The target is a DUF1697 domain-containing protein from Pseudomonadota.

Target sequence: MSLKVALMRSILVNGQRVKMEDARALVTKVGGKDVRSVIATGNLLFRSDEAPRILEDALEKACSDFYGRATEMVVKTSGEWQALLAANPFPEEAARAPSRLLVWAMRTPLPDKGLEQLLRRARGPERIARTESGDLYVWFGESLISESKIPAGFSLKALGTVGTNRNWNTAMKIAQAFGAMARG

Starting minibinder sequence: MTEEEFFKLFAKLPEEVQIAFNIFLASGAPDDPKEAERFARRKGVRKFIRKFLKAMGLPEDLDPEVAMRELVSFIRSLFGDDAPFDFNQ

Backbone model:
């Protein structure tokens, strides 16, 4: 069975905090094996031969059944995750200030219009790059994140697709956990 | 103020404000006093902070940086060692 990560768009569903124990149980319910979580932001690693899109739909349904509402799910294979991290256009920035680099995993490729409006929001040292896979990197540089206009561009309406972010530290921890699972 | 009460209040925030909170908390920005003060002044955030302070029984006119520190401290206490918002500081 291949390795996958399911990324929950929110750990707050129907006014309830998602506990990782319950999130792992949702993955088991949809047939995931060897289920683990990485950090409390809804990063669920597991084995499954099922396609990512089918897993996304099944997990959203399981989430809705359990909480009364769903949060969006983005599922990537370990190979897709590795390729996404290798495509990082800001490697020096990642090394210098990894919490200021956000990786946005998209359920479907980011449309041109979604990218264009994000680029119009970037100011000063802020940088945004879409990868060939249609995922996205956001680098804040020395900007005040608190004053950034970028977050408004990540509403579902403005973006035109489902996406969820993790900082570079978390993205690397997910990759490390994939490595550990492959050896054990 | 209970964890349940807090997240019910947070969930009423507009999507844009929730996204801004997530990015702010994920980036280590809360530990920078200038960032904390500036984030506290954002329109949707300012309104949420007033509701939070009232629910905590704290003065609603607290300095914006102090108010944000109280909010961040409360959020961190809810997650403990699993805090998704406790980064490289």
């Amino acid at each position: 069975m291949s390795l996958k990560v399911a990324l929950m768009r929110s750990i707050l569903v129907n006014g309830q905090r998602v506990k990782m124990e319950d999130a792992r149980a949702l993955v088991t319910k949809v047939g995931g094996k060897d289920v683990r979580s990485v950090i409390a932001t809804g990063n669920l690693l597991f084995r499954s031969d099922e396609a990512p899109r089918i897993l996304e739909d099944a997990l959203e349904k399981a989430c809705s059944d359990f909480y009364g509402r769903a949060t969006e799910m983005v599922v990537k294979t370990s190979g897709e995750w590795q390729a996404l991290l290798a495509a990082n256009p800001f490697p020096e920035e990642a090394a210098r200030a990894p919490s200021r680099l956000l990786v946005w995993a998209m359920r479907t490729p980011l449309p041109d219009k979604g990218l264009e409006q994000l680029l119009r929001r970037a100011r000063g040292p802020e940088r945004i790059a879409r990868t060939e896979s249609g995922d996205l990197y956001v680098w804040f540089g020395e900007s005040l994140i608190s004053e950034s206009k970028i977050p408004a561009g990540f509403s579902l309406k403005a973006l035109g697709t489902v996406g969820t972010n993790r900082n570079w530290n978390t993205a690397m921890k997910i990759a490390q956990a994939f490595g550990a699972m492959a050896r054990g | 103020m209970t964890e349940e009460e807090f997240f019910k209040l947070f969930a009423k925030l507009p999507e844009e404000v929730q996204i801004a909170f997530n990015i702010f908390l994920a980036s280590g920005a809360p530990d920078d006093p200038k960032e904390a003060e500036r984030f506290a002044r954002r329109k949707g955030v300012r309104k949420f902070i007033r509701k939070f302070l009232k629910a905590m029984g704290l003065p609603e006119d607290l300095d914006p940086e102090v108010a944000m520190r109280e909010l961040v401290s409360f959020i961190r206490s809810l997650f403990g060692d699993d805090a998704p918002f406790d980064f490289n500081q």

Every structure and binding outcome here comes from prediction, not measurement.

## Ile19→Phe and Ser27→His

Modelled with the target, the binder carrying Ile19→Phe and Ser27→His seems far weaker than the starting design, our first baseline. Both positions lie in helix 2, where Ile19 rests against target Pro151 and Phe154, and the Ser27 backbone hydrogen-bonds to target Ser99. The mutant cannot be placed reliably, so crowding by either new ring is only a guess. Neither edit is kept.

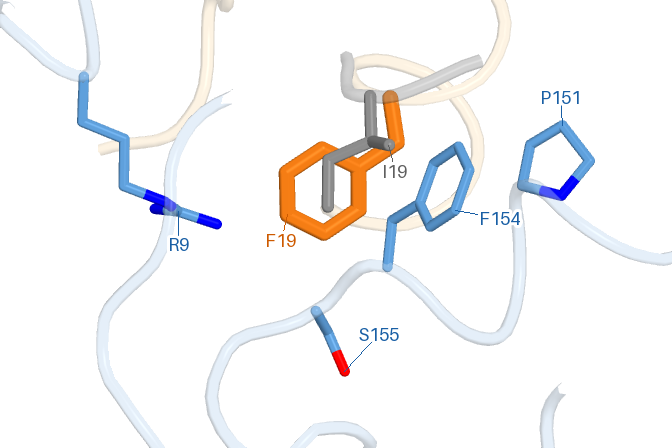
Ile19→Phe, with the old side chain gray, the new one orange, and target Arg9, Pro151, Phe154 and Ser155 blue. In every panel, a dashed line is a polar contact in that particular model; the text goes by what most predictions agree on, which may be fewer bonds.

## Glu35→Asp

The predicted outcome for Glu35→Asp is a gain, making it the new baseline. In helix 3, aspartate keeps glutamate's packing against target Leu144 and Ile145 and still hydrogen-bonds to Ile145 and Ser146. A few contacts lapse, but binder Ile23 now reaches target Trp104, while binder Phe24 and Ser27 meet target Ile145. The shorter side chain may let helix 2 settle closer.

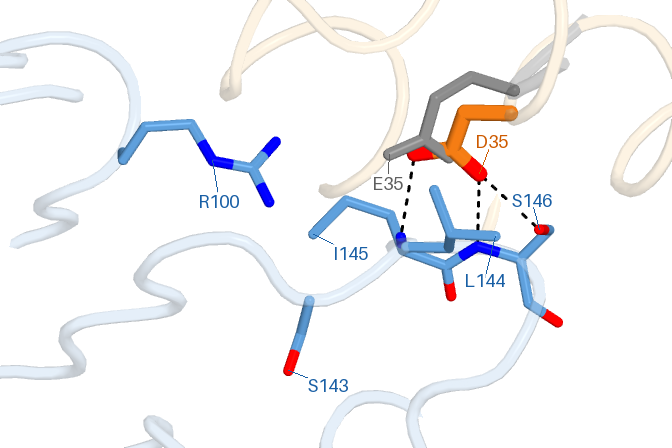
Glu35→Asp with target Leu144, Ile145 and Ser146.

## Ser27→Ala and Arg38→Lys

With Ser27→Ala and Arg38→Lys, the complex is predicted to bind more tightly, and both edits join the baseline. Ala27 keeps the backbone bond to target Ser99 and the contact with Ile145, which may prefer a nonpolar neighbor. In helix 3, Lys38 preserves the salt bridge to target Glu147 and touches Ser146 instead of Leu144. Binder Phe79 also picks up target Ala40. Neither edit can be credited alone.

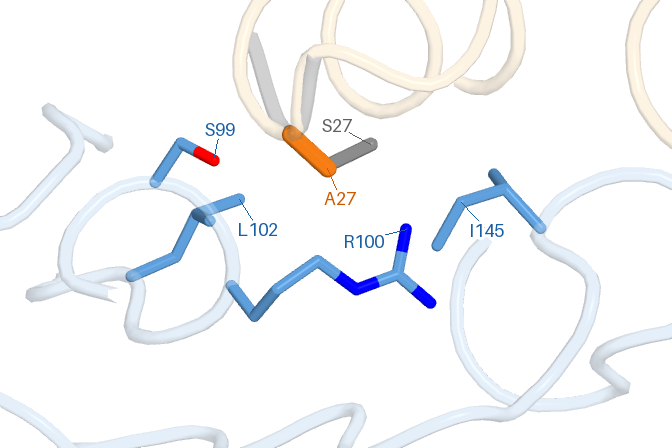
Ser27→Ala with target Ser99, Arg100, Leu102 and Ile145.

## Phe85→Leu and Asp86→Pro

On this prediction, Phe85→Leu with Asp86→Pro would leave binding about the same. In the binder's C-terminal loop, position 85 nearly loses touch with target Thr41, and proline cannot keep aspartate's salt bridge to target Arg166. Those contacts apparently contribute little, and the baseline stands.

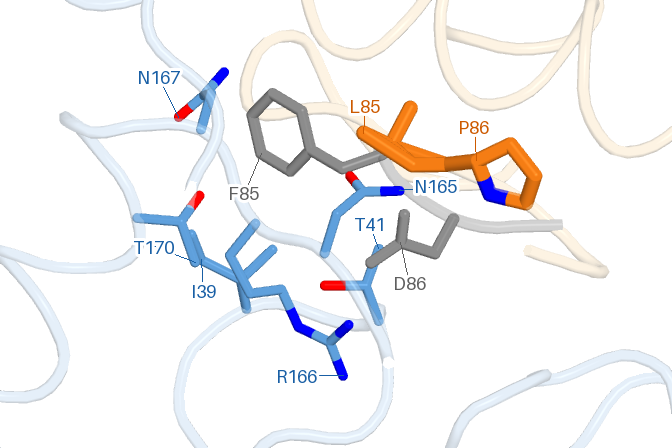
Phe85→Leu and Asp86→Pro with target Thr41, Arg166 and Asn167.

## Phe10→Tyr and Asp86→Asn

The modelled Phe10→Tyr and Asp86→Asn mutant seems no different as a binder and is not kept. In helix 1, tyrosine's ring lies against target Leu12 as phenylalanine's did. Asn86 trades the salt bridge for hydrogen bonds to the target backbone at Met8, Ile11 and Thr41, without evident benefit.

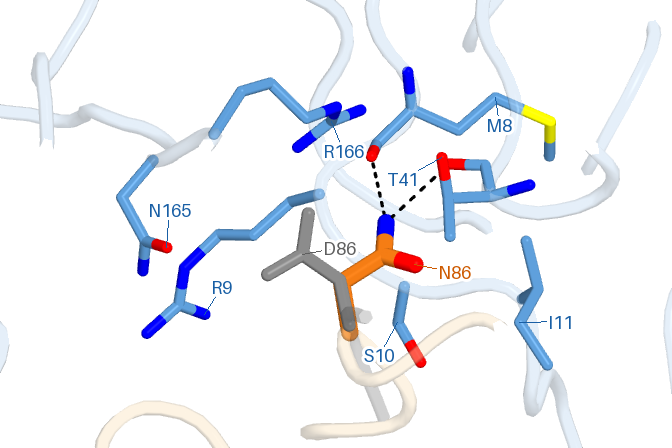
Asp86→Asn with target Met8, Ile11, Thr41 and Arg166.

## Ala26→Trp

Against the baseline, the computed result for Ala26→Trp is a large loss. This helix 2 position keeps its backbone bond to target Asn167 and adds packing against Thr41, Arg166 and Asn167. However, binder Ala27 loses its bond to target Ser99, suggesting that the bulky indole levers the helix out of place. Alanine stays.

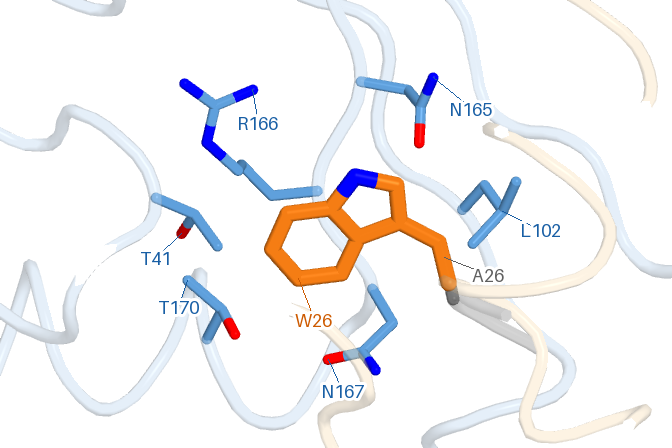
Ala26→Trp with target Thr41, Arg166 and Asn167.

## Asp35→Asn

The Asp35→Asn mutant is expected to bind far less tightly than the baseline and is dropped. The hydrogen bonds to target Ile145 and Ser146 survive, but binder residues 24, 27 and 35 all stop packing against Ile145. Since the two side chains are similar in size, charge is the likely difference: a carboxylate may hold this stretch of target backbone more firmly than an amide.

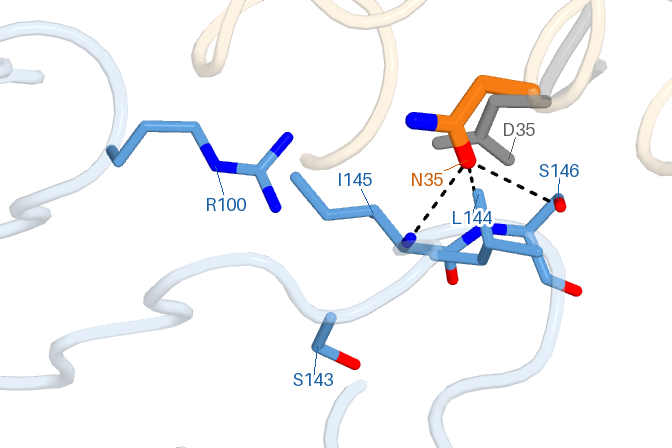
Asp35→Asn with target Arg100, Leu144, Ile145 and Ser146.

## Pro84→Asp and Asp86→Asn

As predicted, Pro84→Asp with Asp86→Asn would make no real difference to binding. Where Pro84 only grazes target Thr41, Asp84 hydrogen-bonds to Thr41 and Asn167 and touches Thr170. Asn86 gives up the salt bridge and leans on target Thr41. These changes may cancel or simply matter little, and neither edit is kept.

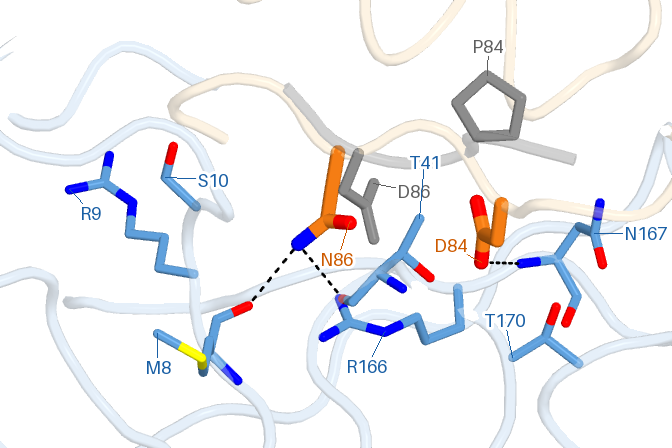
Pro84→Asp and Asp86→Asn with target Thr41, Arg166, Asn167 and Thr170.

## Phe87→Leu

Modelled in the complex, the Phe87→Leu mutant looks about as strong as the baseline, which stays. Phe87 hydrogen-bonds through its backbone to target Ser10, whereas leucine only brushes Ser10, Ile11 and Leu12. Neither the ring nor that bond appears essential.

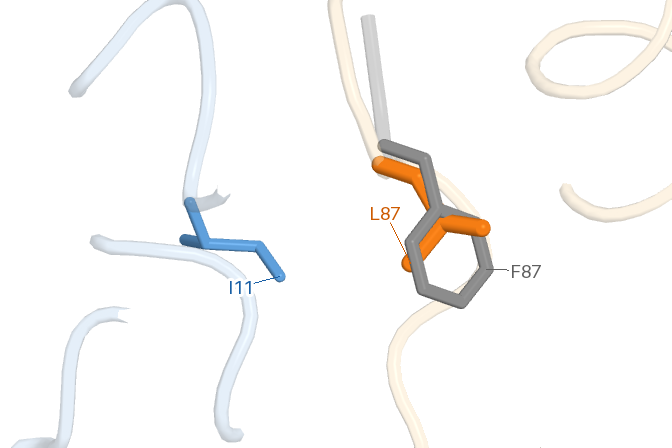
Phe87→Leu with target Ile11.

## Pro84→Asp

For Pro84→Asp alone, the predicted outcome is a wash, so proline remains. A glancing contact with target Thr41 gives way this time to a salt bridge with Lys173. That the same aspartate finds different partners in different mutants suggests a loosely held loop.

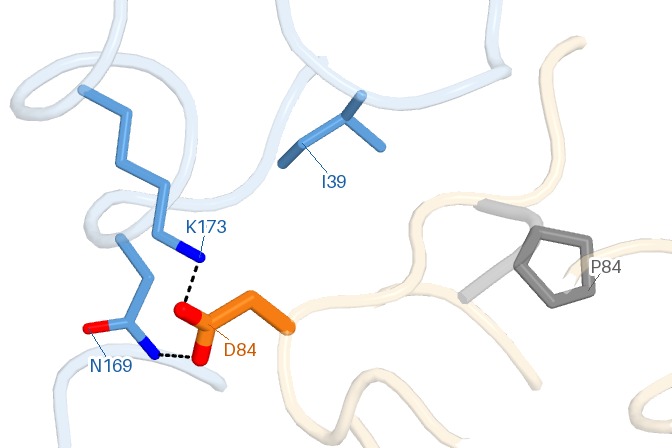
Pro84→Asp, with the old binder laid onto the new pose, beside target Ile39, Asn169 and Lys173.

## Phe7→Leu and Ile23→Thr

With Phe7→Leu and Ile23→Thr, the complex is computed to bind far less tightly, and both edits are dropped. Leu7 retains the helix 1 contacts with target Leu12 and Arg17. Thr23 keeps target Phe140 and Pro151 but exchanges Leu102 and Trp104 for Ile145 and Phe154. A smaller, polar side chain in this hydrophobic patch is the likelier cause, though the edits are not separated.

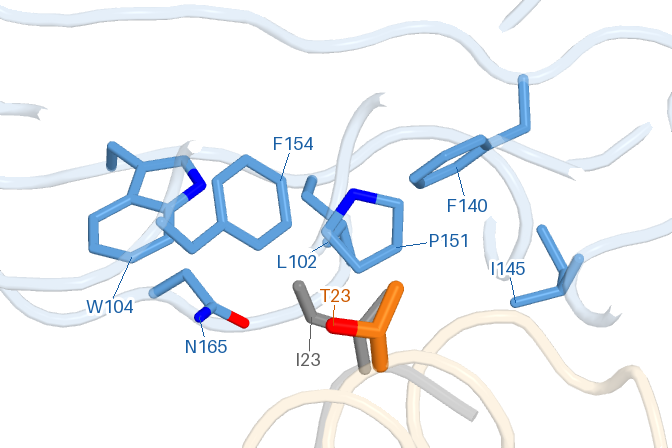
Ile23→Thr with target Leu102, Trp104, Phe140, Ile145, Pro151 and Phe154.

## Ala29→Arg and Phe85→Tyr

On this prediction, Ala29→Arg with Phe85→Tyr would make binding much weaker, so the baseline holds. Ala29, in the loop after helix 2, sits against target Ile145. Arginine instead pairs with target Glu142, but comes close to the like-charged Arg100. Binder Ala27 loses its bond to target Ser99, and binder Asp35 its packing against target Ile145. Tyr85 finds no stable partner, although the C-terminal loop's tolerance so far points suspicion at the arginine.

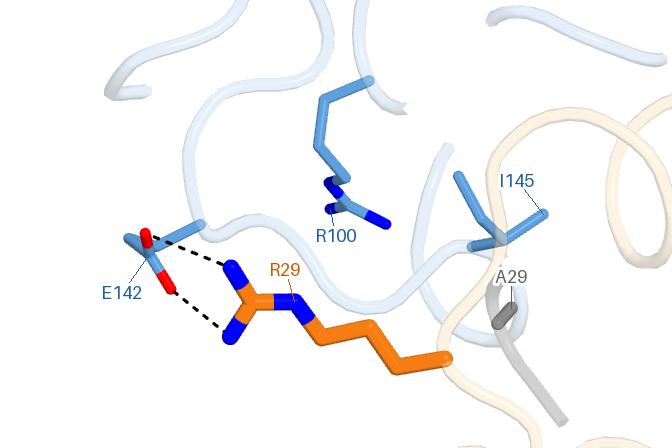
Ala29→Arg with target Arg100, Glu142 and Ile145.

## Asp86→Asn

Modelled on its own, Asp86→Asn seems to bind much like the baseline and is not adopted. The neutral amide rests against target Thr41 instead of pairing with Arg166. This is more direct evidence that the salt bridge is dispensable, perhaps because water competes well for both charges.

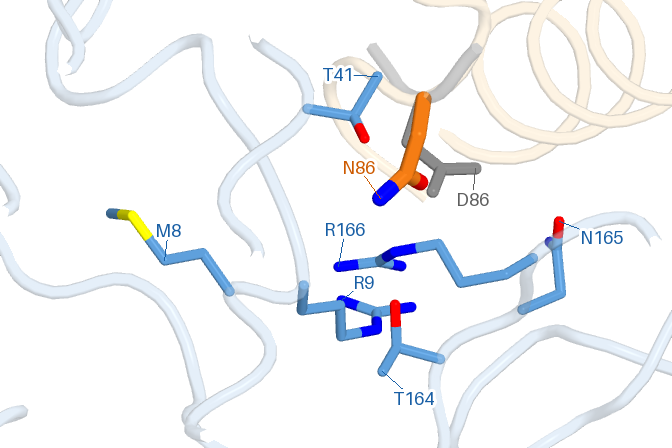
Asp86→Asn with target Thr41, Asn165 and Arg166.

## Ala29→Tyr

Compared with the baseline, Ala29→Tyr gives a large predicted loss and is discarded. Tyrosine leaves target Ile145 to lie against Arg100, which also gains a hydrogen bond from the binder's Ala27 backbone. Since both arginine and neutral tyrosine abandon Ile145, size seems a better explanation than charge alone.

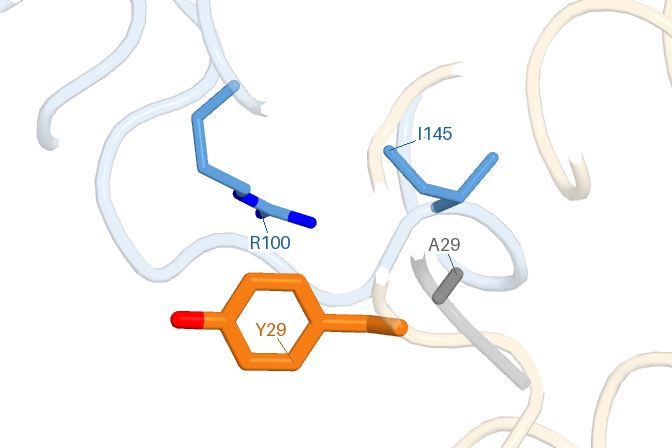
Ala29→Tyr with target Arg100 and Ile145.

## Asp86→Glu

The Asp86→Glu mutant is predicted to bind about as tightly as the baseline, so aspartate stays. The longer acid still touches target Arg166 but no longer forms the salt bridge, consistent with this position's apparent indifference to proline and asparagine.

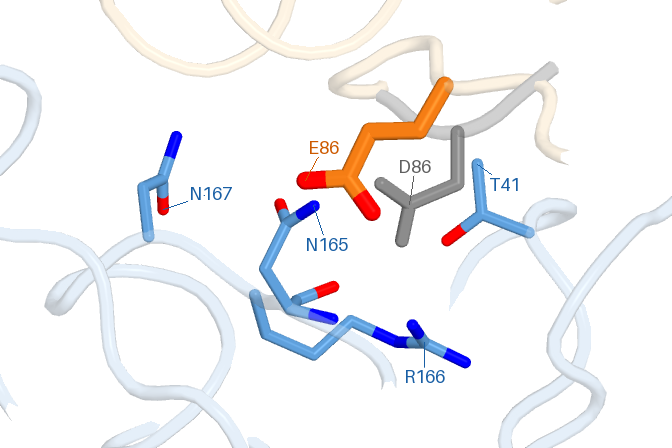
Asp86→Glu with target Thr41, Asn165, Arg166 and Asn167.

## What this target wants

The best design carries Ser27→Ala, Glu35→Asp and Arg38→Lys. Its interface is confidently modelled, and it is predicted to bind far better than the start.

Final sequence: MTEEEFFKLFAKLPEEVQIAFNIFLAAGAPDDPKDAEKFARRKGVRKFIRKFLKAMGLPEDLDPEVAMRELVSFIRSLFGDDAPFDFNQ

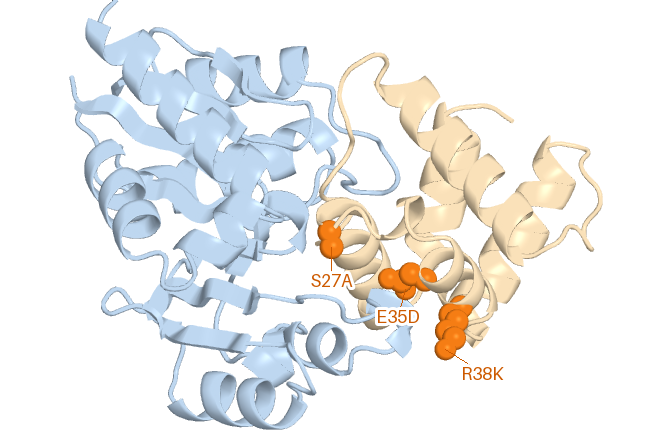
The final complex, with the target pale blue, the binder pale orange, and the side chains changed by Ser27→Ala, Glu35→Asp and Arg38→Lys as orange spheres.

The predictions favor a close fit of binder helices 2 and 3 around target Ile145. The clearest preference is for a short acid at binder position 35, hydrogen-bonded to target Ile145 and Ser146: aspartate beats glutamate and far outdoes asparagine. Binder Ala27 and Lys38 are favored as a pair, with the lysine meeting target Glu147.

At binder positions 26 and 29, the models favor alanine, and bulky replacements are best avoided even when they add contacts. Isoleucine appears to suit position 19, beside target Phe154, and position 23, against target Leu102, Trp104, Phe140 and Pro151, though that evidence comes from paired edits. Binder Phe7, Phe10 and Phe79 supply further hydrophobic packing around target Ile11, Leu12 and Arg17, with tyrosine tolerated at position 10.

Binder positions 84 to 87 show no predicted reward for new hydrogen bonds or salt bridges. The predictions instead favor preserving the hydrophobic packing, the small side chains around the end of helix 2, and the aspartate at position 35.